# Mutating a minibinder against a DUF2116 family Zn-ribbon protein

The starting design is a helical minibinder of 65 residues. It lays its first helix across strands and neighbouring loops of its target, a DUF2116 family Zn-ribbon domain-containing protein from Bacteroidota. All structures and binding outcomes here are computed, not measured.

Target sequence: MTASDNKTCLACGKTLKGRVDKKFCDDYCRNNYNNQQKAKGSHSSFVRNINNTLLKNRKILESLLPDAEETAKANKDKLQRLGFHFKYITHLYTTKTGKTYFYCYDYGYLPLEHDWFLIVKKKEE

Starting design: DPKEKQELRFELYELFFALELRLKQEKSEEAQRIFEEIDKKLKETKKSGSIEAIKEMIEYLKKLQ

Predicted structure:
């Protein structure tokens, strides 16, 4: 069967054995290939660091706002202790009343008085 | 409109939490009673979930500012 003879590992080029949908010899080859692709494209170390920081921010906001709740609030000190990076956002949303929400993907925050922040989740459904 | 409803909920909770902070700083029995009434009305608004109920709650909170 010519398909298996033409199928090679995307990382090292060796002929693959096994299922027709197999792409890598092993986890080493798969990890090496994935690391190279990240370094070459939108996954450069600079972009990766920004994305990781945004994901960390999102995880912090998610931890403060359980799925069963509509909103939460947190003080700046608590966000700082959790490692929150206030300047890393994906987008802004300005309401009709002029309030600006800062978003890390689907979680956002609004500055309140006395260094409090309102935490919200964008509902996609 | 889901975007309209979400924007109204943001306005609602911003008003609510700003008022909560002010009333709790007063530390009076009257402020506590007022906050408890507001919290009860908010829970009723959340149970209804309609855009109209949210708008009515927003107007109620604005009058208390």
């Amino acid at each position: 069967m010519t398909a298996s003879d033409n199928k090679t590992c995307l990382a090292c080029g060796k002929t693959l054995k096994g299922r027709v949908d197999k792409k890598f010899c092993d986890d080493y080859c798969r990890n090496n290939y994935n690391n190279q692709q990240k370094a070459k494209g939108s996954h450069s170390s600079f972009v990766r660091n920004i994305n990781n920081t945004l994901l960390k921010n999102r995880k912090i906001l998610e931890s403060l706002l359980p799925d069963a709740e509509e909103t939460a609030k947190a003080n700046k000190d608590k966000l700082q202790r959790l490692g929150f990076h206030f300047k890393y956002i994906t987008h802004l949303y300005t309401t009709k009343t002029g309030k600006t929400y800062f978003y890390c993907y689907d979680y956002g925050y609004l500055p309140l008085e006395h260094d409090w922040f309102l935490i919200v989740k964008k509902k996609e459904e | 409109d889901p975007k309209e409803k979400q924007e109204l909920r943001f306005e609602l909770y911003e008003l609510f939490f700003a008022l909560e902070l002010r009333l709790k700083q007063e530390k009076s029995e009257e402020a506590q009673r007022i906050f408890e009434e507001i919290d009860k009305k908010l829970k009723e608004t959340k149970k209804s979930g309609s855009i109209e109920a949210i708008k009515e709650m927003i107007e109620y909170l604005k009058k208390l500012q």

Along that helix, F10 rests against target Y101 and V120, and F17 against target K73 and L118. Binder E7 and Y13 make hydrogen bonds, while E14 and E20 pair with target lysines.

Each candidate carries mutations in the binder and is compared with the parent sequence, the best design so far. Mutations carry forward only when a candidate ranks better.

## F17->T

Problem: F17, on helix 1, lies against target strand residues K73 and L118. What happens with a small, polar threonine there?

Solution: The ranking is about level. T17 keeps K73 and touches target L112 instead of L118, perhaps an even trade.

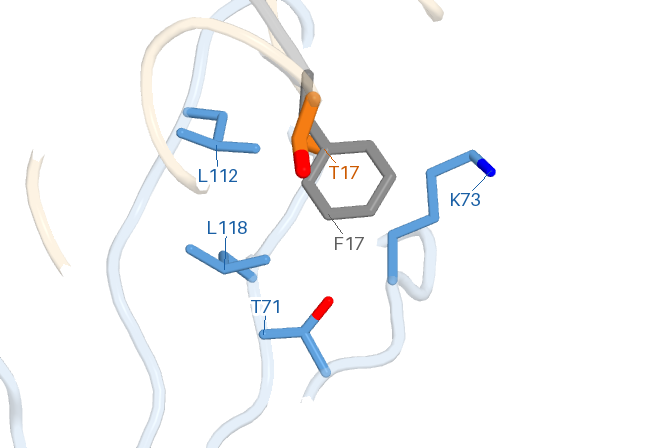
F17->T beside target T71, K73, L112 and L118, with the old side chain gray, the new one orange and target residues blue. The close-ups each come from a single predicted structure, whose polar contacts are dashed; some don't hold up in repeat predictions, and the text doesn't count them.

## L21->Y

Problem: Farther along helix 1, L21 meets H114 in a target loop. How does tyrosine compare?

Solution: There is no clear predicted change. Y21 hydrogen-bonds to H114 and reaches target W116, but a bond at the interface edge may merely replace one with water.

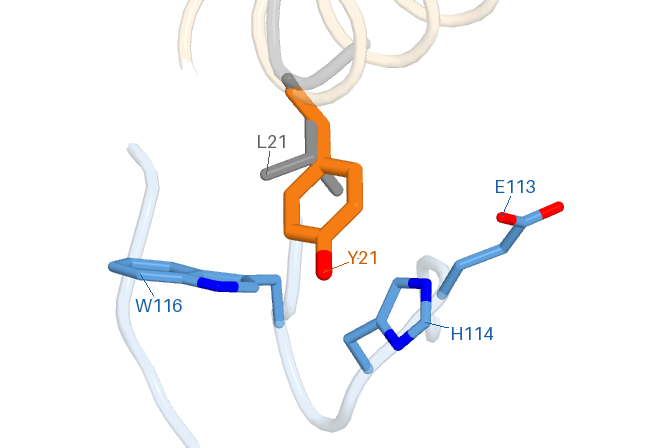
L21->Y near target E113, H114 and W116.

## Q6->Y

Problem: Q6, early in helix 1, grazes target K121, K122 and K123. What does tyrosine do here?

Solution: The candidate ranks worse. It has no reliable placement on the target, so contacts cannot explain the predicted loss.

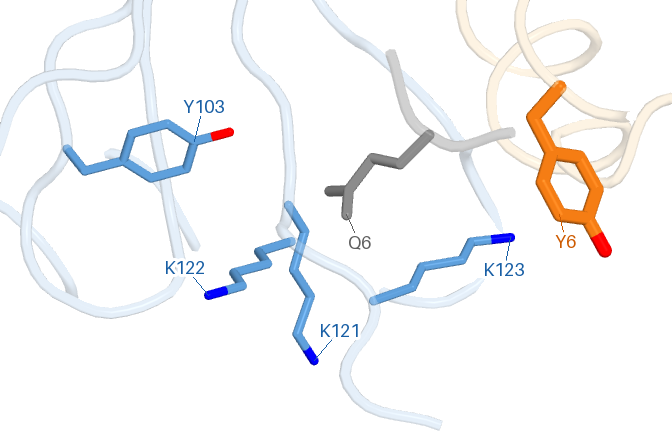
Q6->Y laid onto the parent's pose, with target Y103, K121, K122 and K123.

## Q6->R + E20->K + L21->D

Problem: Binder Q6 skims those same lysines, E20 forms a salt bridge with target K73, and L21 touches target H114. What follows from changing the charge at all three?

Solution: A predicted loss follows, and the binder's position becomes uncertain. New positive charges near target lysines may cause repulsion, though no mutation is isolated.

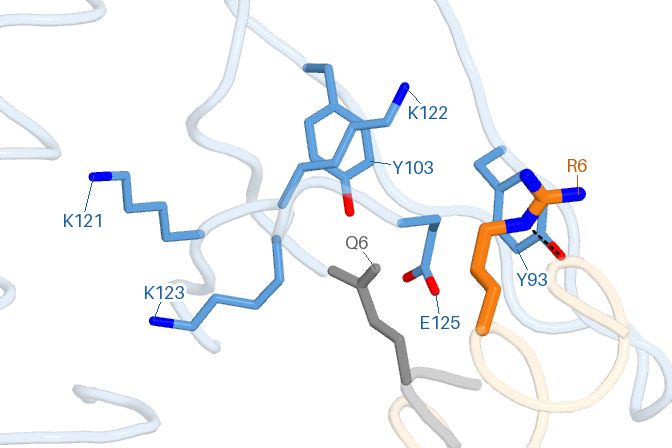
Q6->R among target Y93, Y103, K121, K122, K123 and E125.

## E7->L + R9->Y + F17->Y

Problem: On helix 1, E7 hydrogen-bonds to target Y93 and the K96 backbone, R9 sits near the like-charged target K123, and F17 covers target K73 and L118. How do a leucine and two tyrosines fare?

Solution: The modelled interface improves, and this becomes the parent sequence. L7 makes no lasting contact, Y9 leans on target E70, and Y17 keeps the old ring's partners. Binder Q6 gains a bond to the K123 backbone. Relief of repulsion at position 9 may outweigh the lost E7 bonds, but the credit cannot be divided.

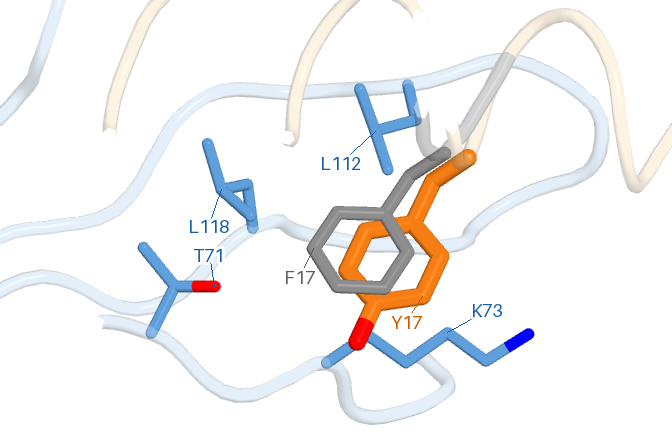
F17->Y with target T71, K73, L112 and L118.

## Y9->I

Problem: Binder Y9 now rests against target loop residue E70. What if isoleucine replaces it?

Solution: It ranks better and is kept. I9 still touches E70, while binder L7 picks up target Y93 and F10 regains target Y101. Some contacts disappear, including a salt bridge from binder R22 to target E113. The more compact side chain may let the helix settle against the strands.

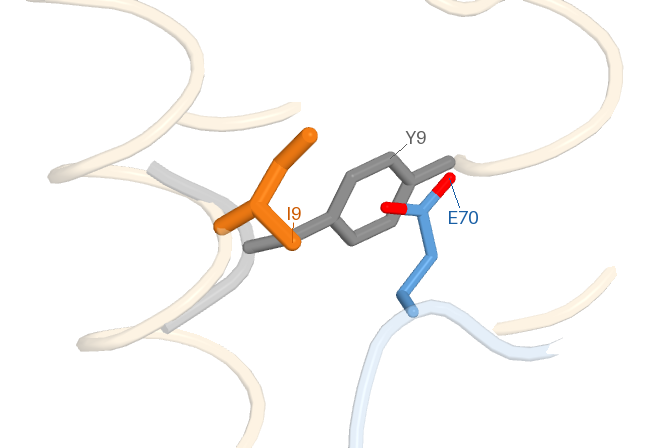
Y9->I next to target E70.

## Y17->Q + L21->T

Problem: Binder Y17 covers target K73 and L118, and L21 now touches target W116. What is the effect of making both smaller and polar?

Solution: The predicted loss is large, and no dependable pose emerges. Since threonine alone is tolerated at 17 in the starting design, the cause may be thinning the nonpolar surface at both positions together.

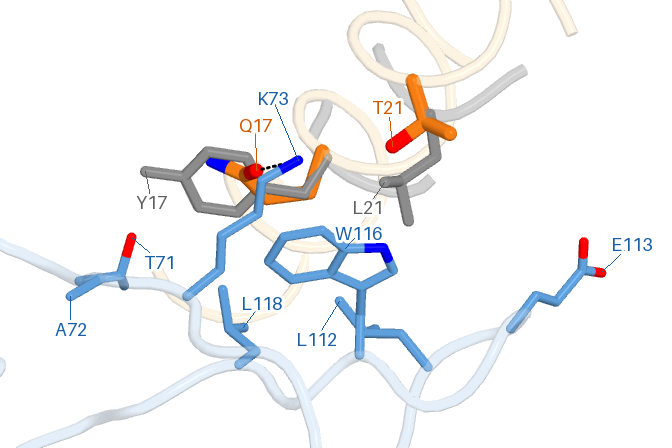
Y17->Q + L21->T with target residues including K73, L112, W116 and L118.

## L7->E + I54->R

Problem: Binder L7 touches target Y93, while I54, on helix 3, has no regular target partner. What happens with glutamate back at 7 and arginine at 54?

Solution: The pair gives a predicted gain and carries forward. E7 recovers its bonds to Y93 and the target K96 backbone, and R54 forms a salt bridge with target E70. Binder Y13 also bonds to E70, although E14 loses its bridge to target K99. Both new charges find suitable partners, so either could be responsible.

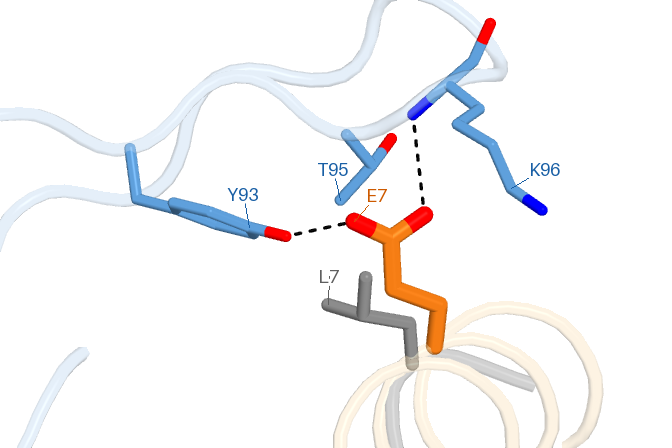
L7->E beside target Y93, T95 and K96.

## Y13->A + S28->T + D39->E

Problem: Y13, midway along helix 1, bonds to target E70 and touches T71 and L118. Binder S28, in a loop, and D39, on helix 2, lack stable target contacts. How does this combination rank?

Solution: It ranks far worse. A13 retains T71 and L118 but loses E70, the binder shifts, and its E7 loses the bond to the target K96 backbone. Alanine, with neither bulk nor a polar group, is the likeliest cause, though it is not tested alone.

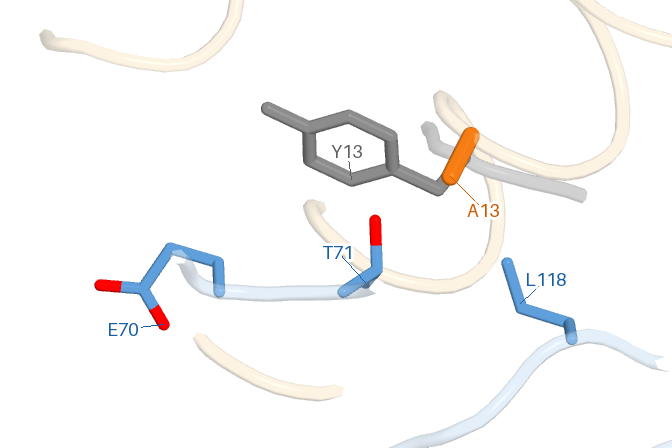
Y13->A with target E70, T71 and L118.

## F10->L

Problem: F10, on helix 1, sits against target strand residues Y101 and V120. Does leucine make a difference?

Solution: The ranking hardly moves, so the parent sequence stands. L10 touches the same residues, suggesting that this hydrophobic patch does not require a ring.

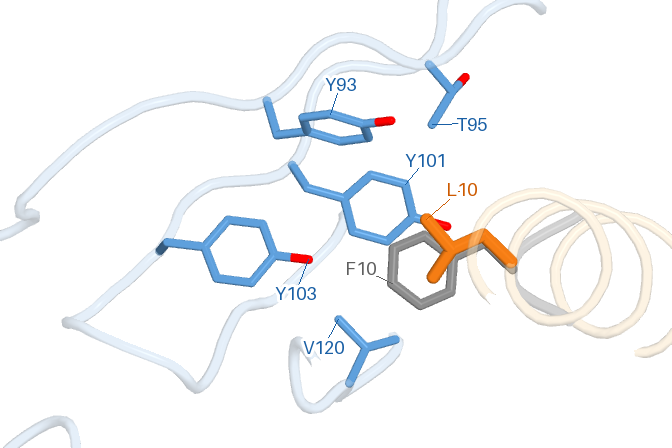
F10->L amid target Y93, T95, Y101, Y103 and V120.

## F10->L + L12->A + L21->Y

Problem: Binder F10 contacts target Y101 and V120, L21 contacts target W116, and L12, also on helix 1, has no steady partner across the interface. What do these mutations do together?

Solution: The candidate ranks better, and all three are retained. L10 keeps its patch, Y21 lies against target H114, and A12 stays clear. K46, on binder helix 2, now touches target E70 and bonds to the A68 backbone. F10->L and L21->Y each look neutral alone, the latter in an earlier parent, so L12->A or the combination may adjust how the helices sit.

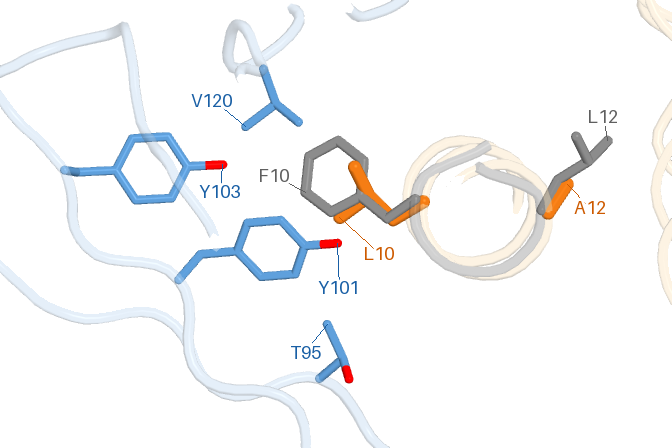
F10->L + L12->A with target T95, Y101, Y103 and V120.

## P2->K + Q6->F + F35->L

Problem: P2, at the start of helix 1, touches target E125, and Q6 brushes target K121 and K123. F35, on helix 2, has no persistent target contact. What comes of replacing all three?

Solution: The modelled interface improves, giving a new parent sequence. F6 lies against target K121 and K122, K2 only skims target E124 and E125, and L35 stays clear. The ring may suit the lysines' hydrocarbon stems. However, the similar Q6->Y ranks worse in the starting design, so the hydroxyl, the changed background or the accompanying mutations may matter.

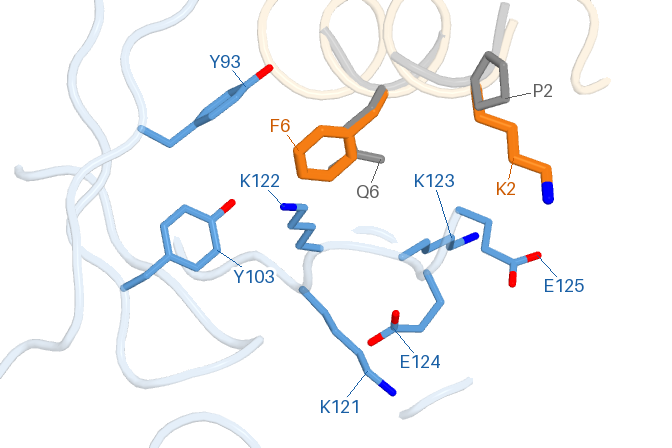
Q6->F + P2->K with target Y93, Y103 and K121 through E125.

## E7->D + E14->R + Y17->I

Problem: Binder E7 bonds to target Y93 and K96, and Y17 covers target K73 and L118. Between them, E14 bonds to target Y101 and touches K99 and L110. How do a shorter acid, a reversed charge and an isoleucine fare?

Solution: The modelled interface deteriorates sharply. The binder adopts a different pose, with D7 unengaged, R14 against target I50, K87 and Y88, and I17 against target V47 and I50. Repulsion from K99 and aspartate's shorter reach may disfavor the original site, though R14 meets a like charge at K87 too.

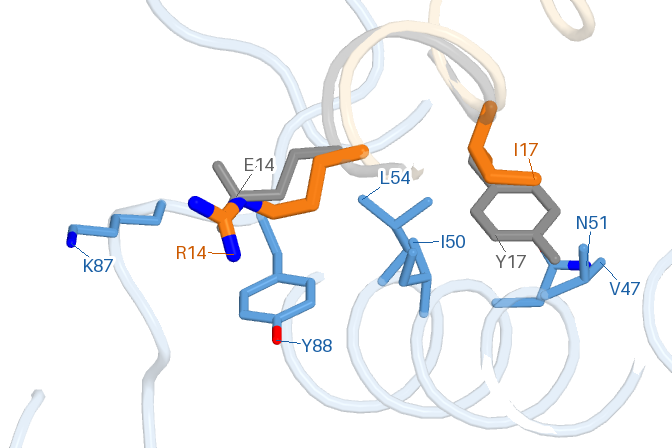
E14->R + Y17->I, with the old binder laid onto the new pose near target V47, I50, N51, L54, K87 and Y88.

## Y13->S + E20->Q

Problem: Binder Y13 bonds to target E70 and touches T71, while E20 pairs with target K73. What changes with serine and a neutral glutamine?

Solution: The result is roughly a tie, and neither is adopted. S13 hydrogen-bonds to T71 and touches target L118, Q20 hydrogen-bonds to K73, and binder Y17 gains target A72. These replacements may offset what is lost.

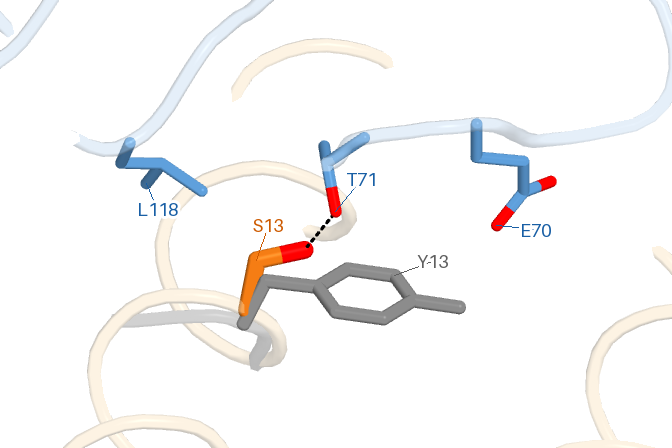
Y13->S beside target E70, T71 and L118.

## E14->K + Y21->Q + K46->Q

Problem: Binder E14 sits among target K99, Y101 and L110, Y21 meets target H114, and K46 reaches target A68 and E70. Where do a lysine and two glutamines leave the design?

Solution: It ranks far worse, with no trustworthy placement. As with E14->R, a positive charge facing K99 is a plausible cause, but both cases include other mutations.

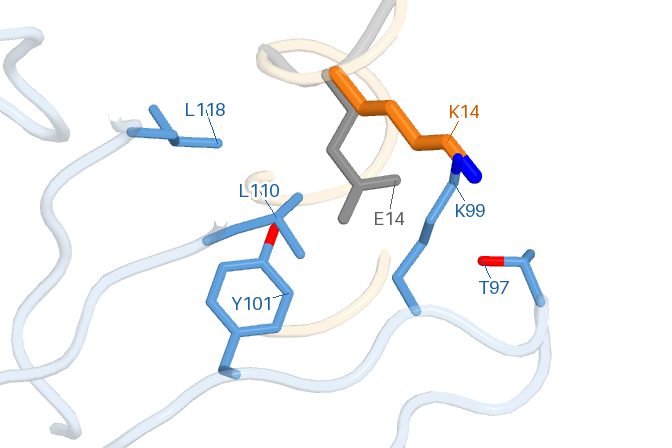
E14->K laid onto the parent's pose, with target T97, K99, Y101, L110 and L118.

## K2->A + Y13->N

Problem: Binder K2 lightly contacts target E124 and E125, and Y13 engages target E70 and T71. How do alanine and asparagine compare?

Solution: They bring a predicted loss. A2 has no lasting contact, while N13 bonds to T71 and touches target L118, much as the tolerated serine does. Binder K46 even gains a salt bridge with target E69, so the contacts do not readily explain this result.

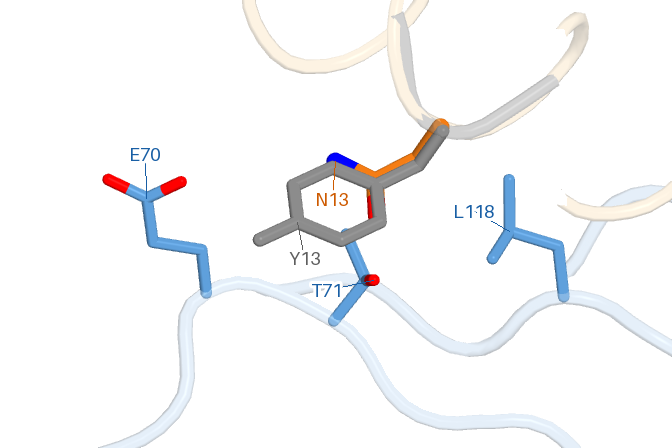
Y13->N near target E70, T71 and L118.

## E7->A + L10->F + E20->A

Problem: Binder E7 bonds to target Y93 and K96, L10 touches target Y101 and V120, and E20 pairs with target K73. What if both acids become alanine and phenylalanine returns?

Solution: A large predicted loss results, and the pose is unresolved. Earlier parents accommodate F10, and other candidates tolerate replacing E7 or E20 separately, so losing polar anchors at both ends of the helix may be the cause.

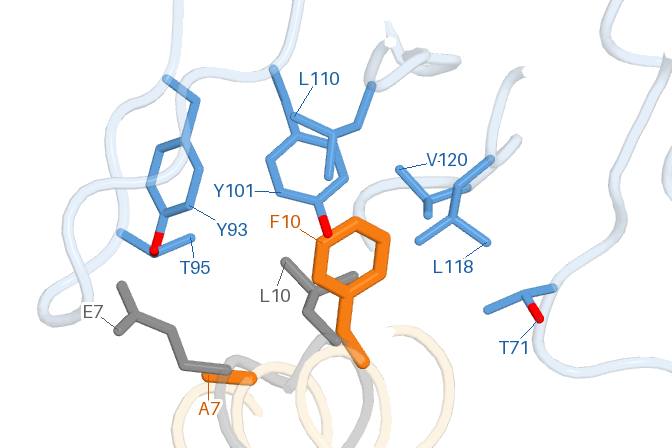
L10->F + E7->A laid onto the parent's pose, with target residues including Y93, T95, Y101 and V120.

## The final design and what the target wants

The best design is the candidate made by P2->K + Q6->F + F35->L. Relative to the start, it also carries R9->I + F10->L + L12->A + F17->Y + L21->Y + I54->R. It ranks far better than the starting design, and its interface is predicted with confidence.

Final sequence: DKKEKFELILEAYELFYALEYRLKQEKSEEAQRILEEIDKKLKETKKSGSIEARKEMIEYLKKLQ

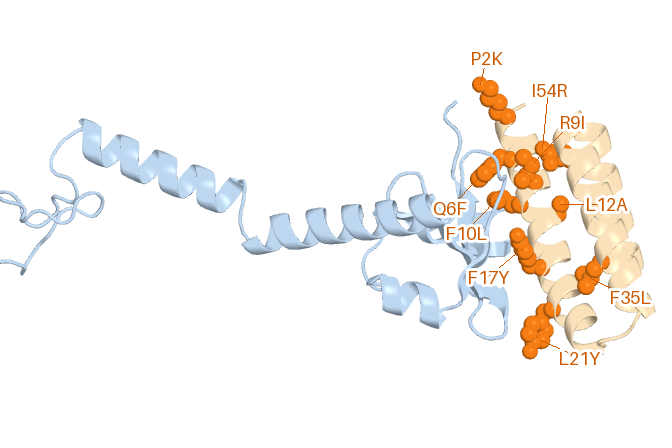
The final complex, with the target pale blue, the binder pale orange and side chains that differ from the start as orange spheres.

The predictions favor a first helix that offers nonpolar surface to the target strands: leucine or phenylalanine at 10 for target Y101 and V120, and tyrosine at 17 for target K73 and L118, although a ring there is not always needed. Isoleucine is preferred to tyrosine at binder position 9, the only predicted gain traced to a single mutation. Binder F6 and Y21 extend the contact toward target K121 and H114.

Around this surface, the predictions favor glutamate at binder 7 for target Y93 and the K96 backbone, glutamate at 14 beside target K99 and Y101, and glutamate or glutamine at 20 for target K73. Binder Y13, K46 and R54 gather around target E70, with serine tolerated at 13 in one combination.

The predictions disfavor tyrosine at binder 6 in the starting design. Judging from combined mutations, they also argue against positive charge at 14 or 20, alanine or asparagine at 13, small polar residues at both 17 and 21, and stripping the polar groups from 7 and 20 together.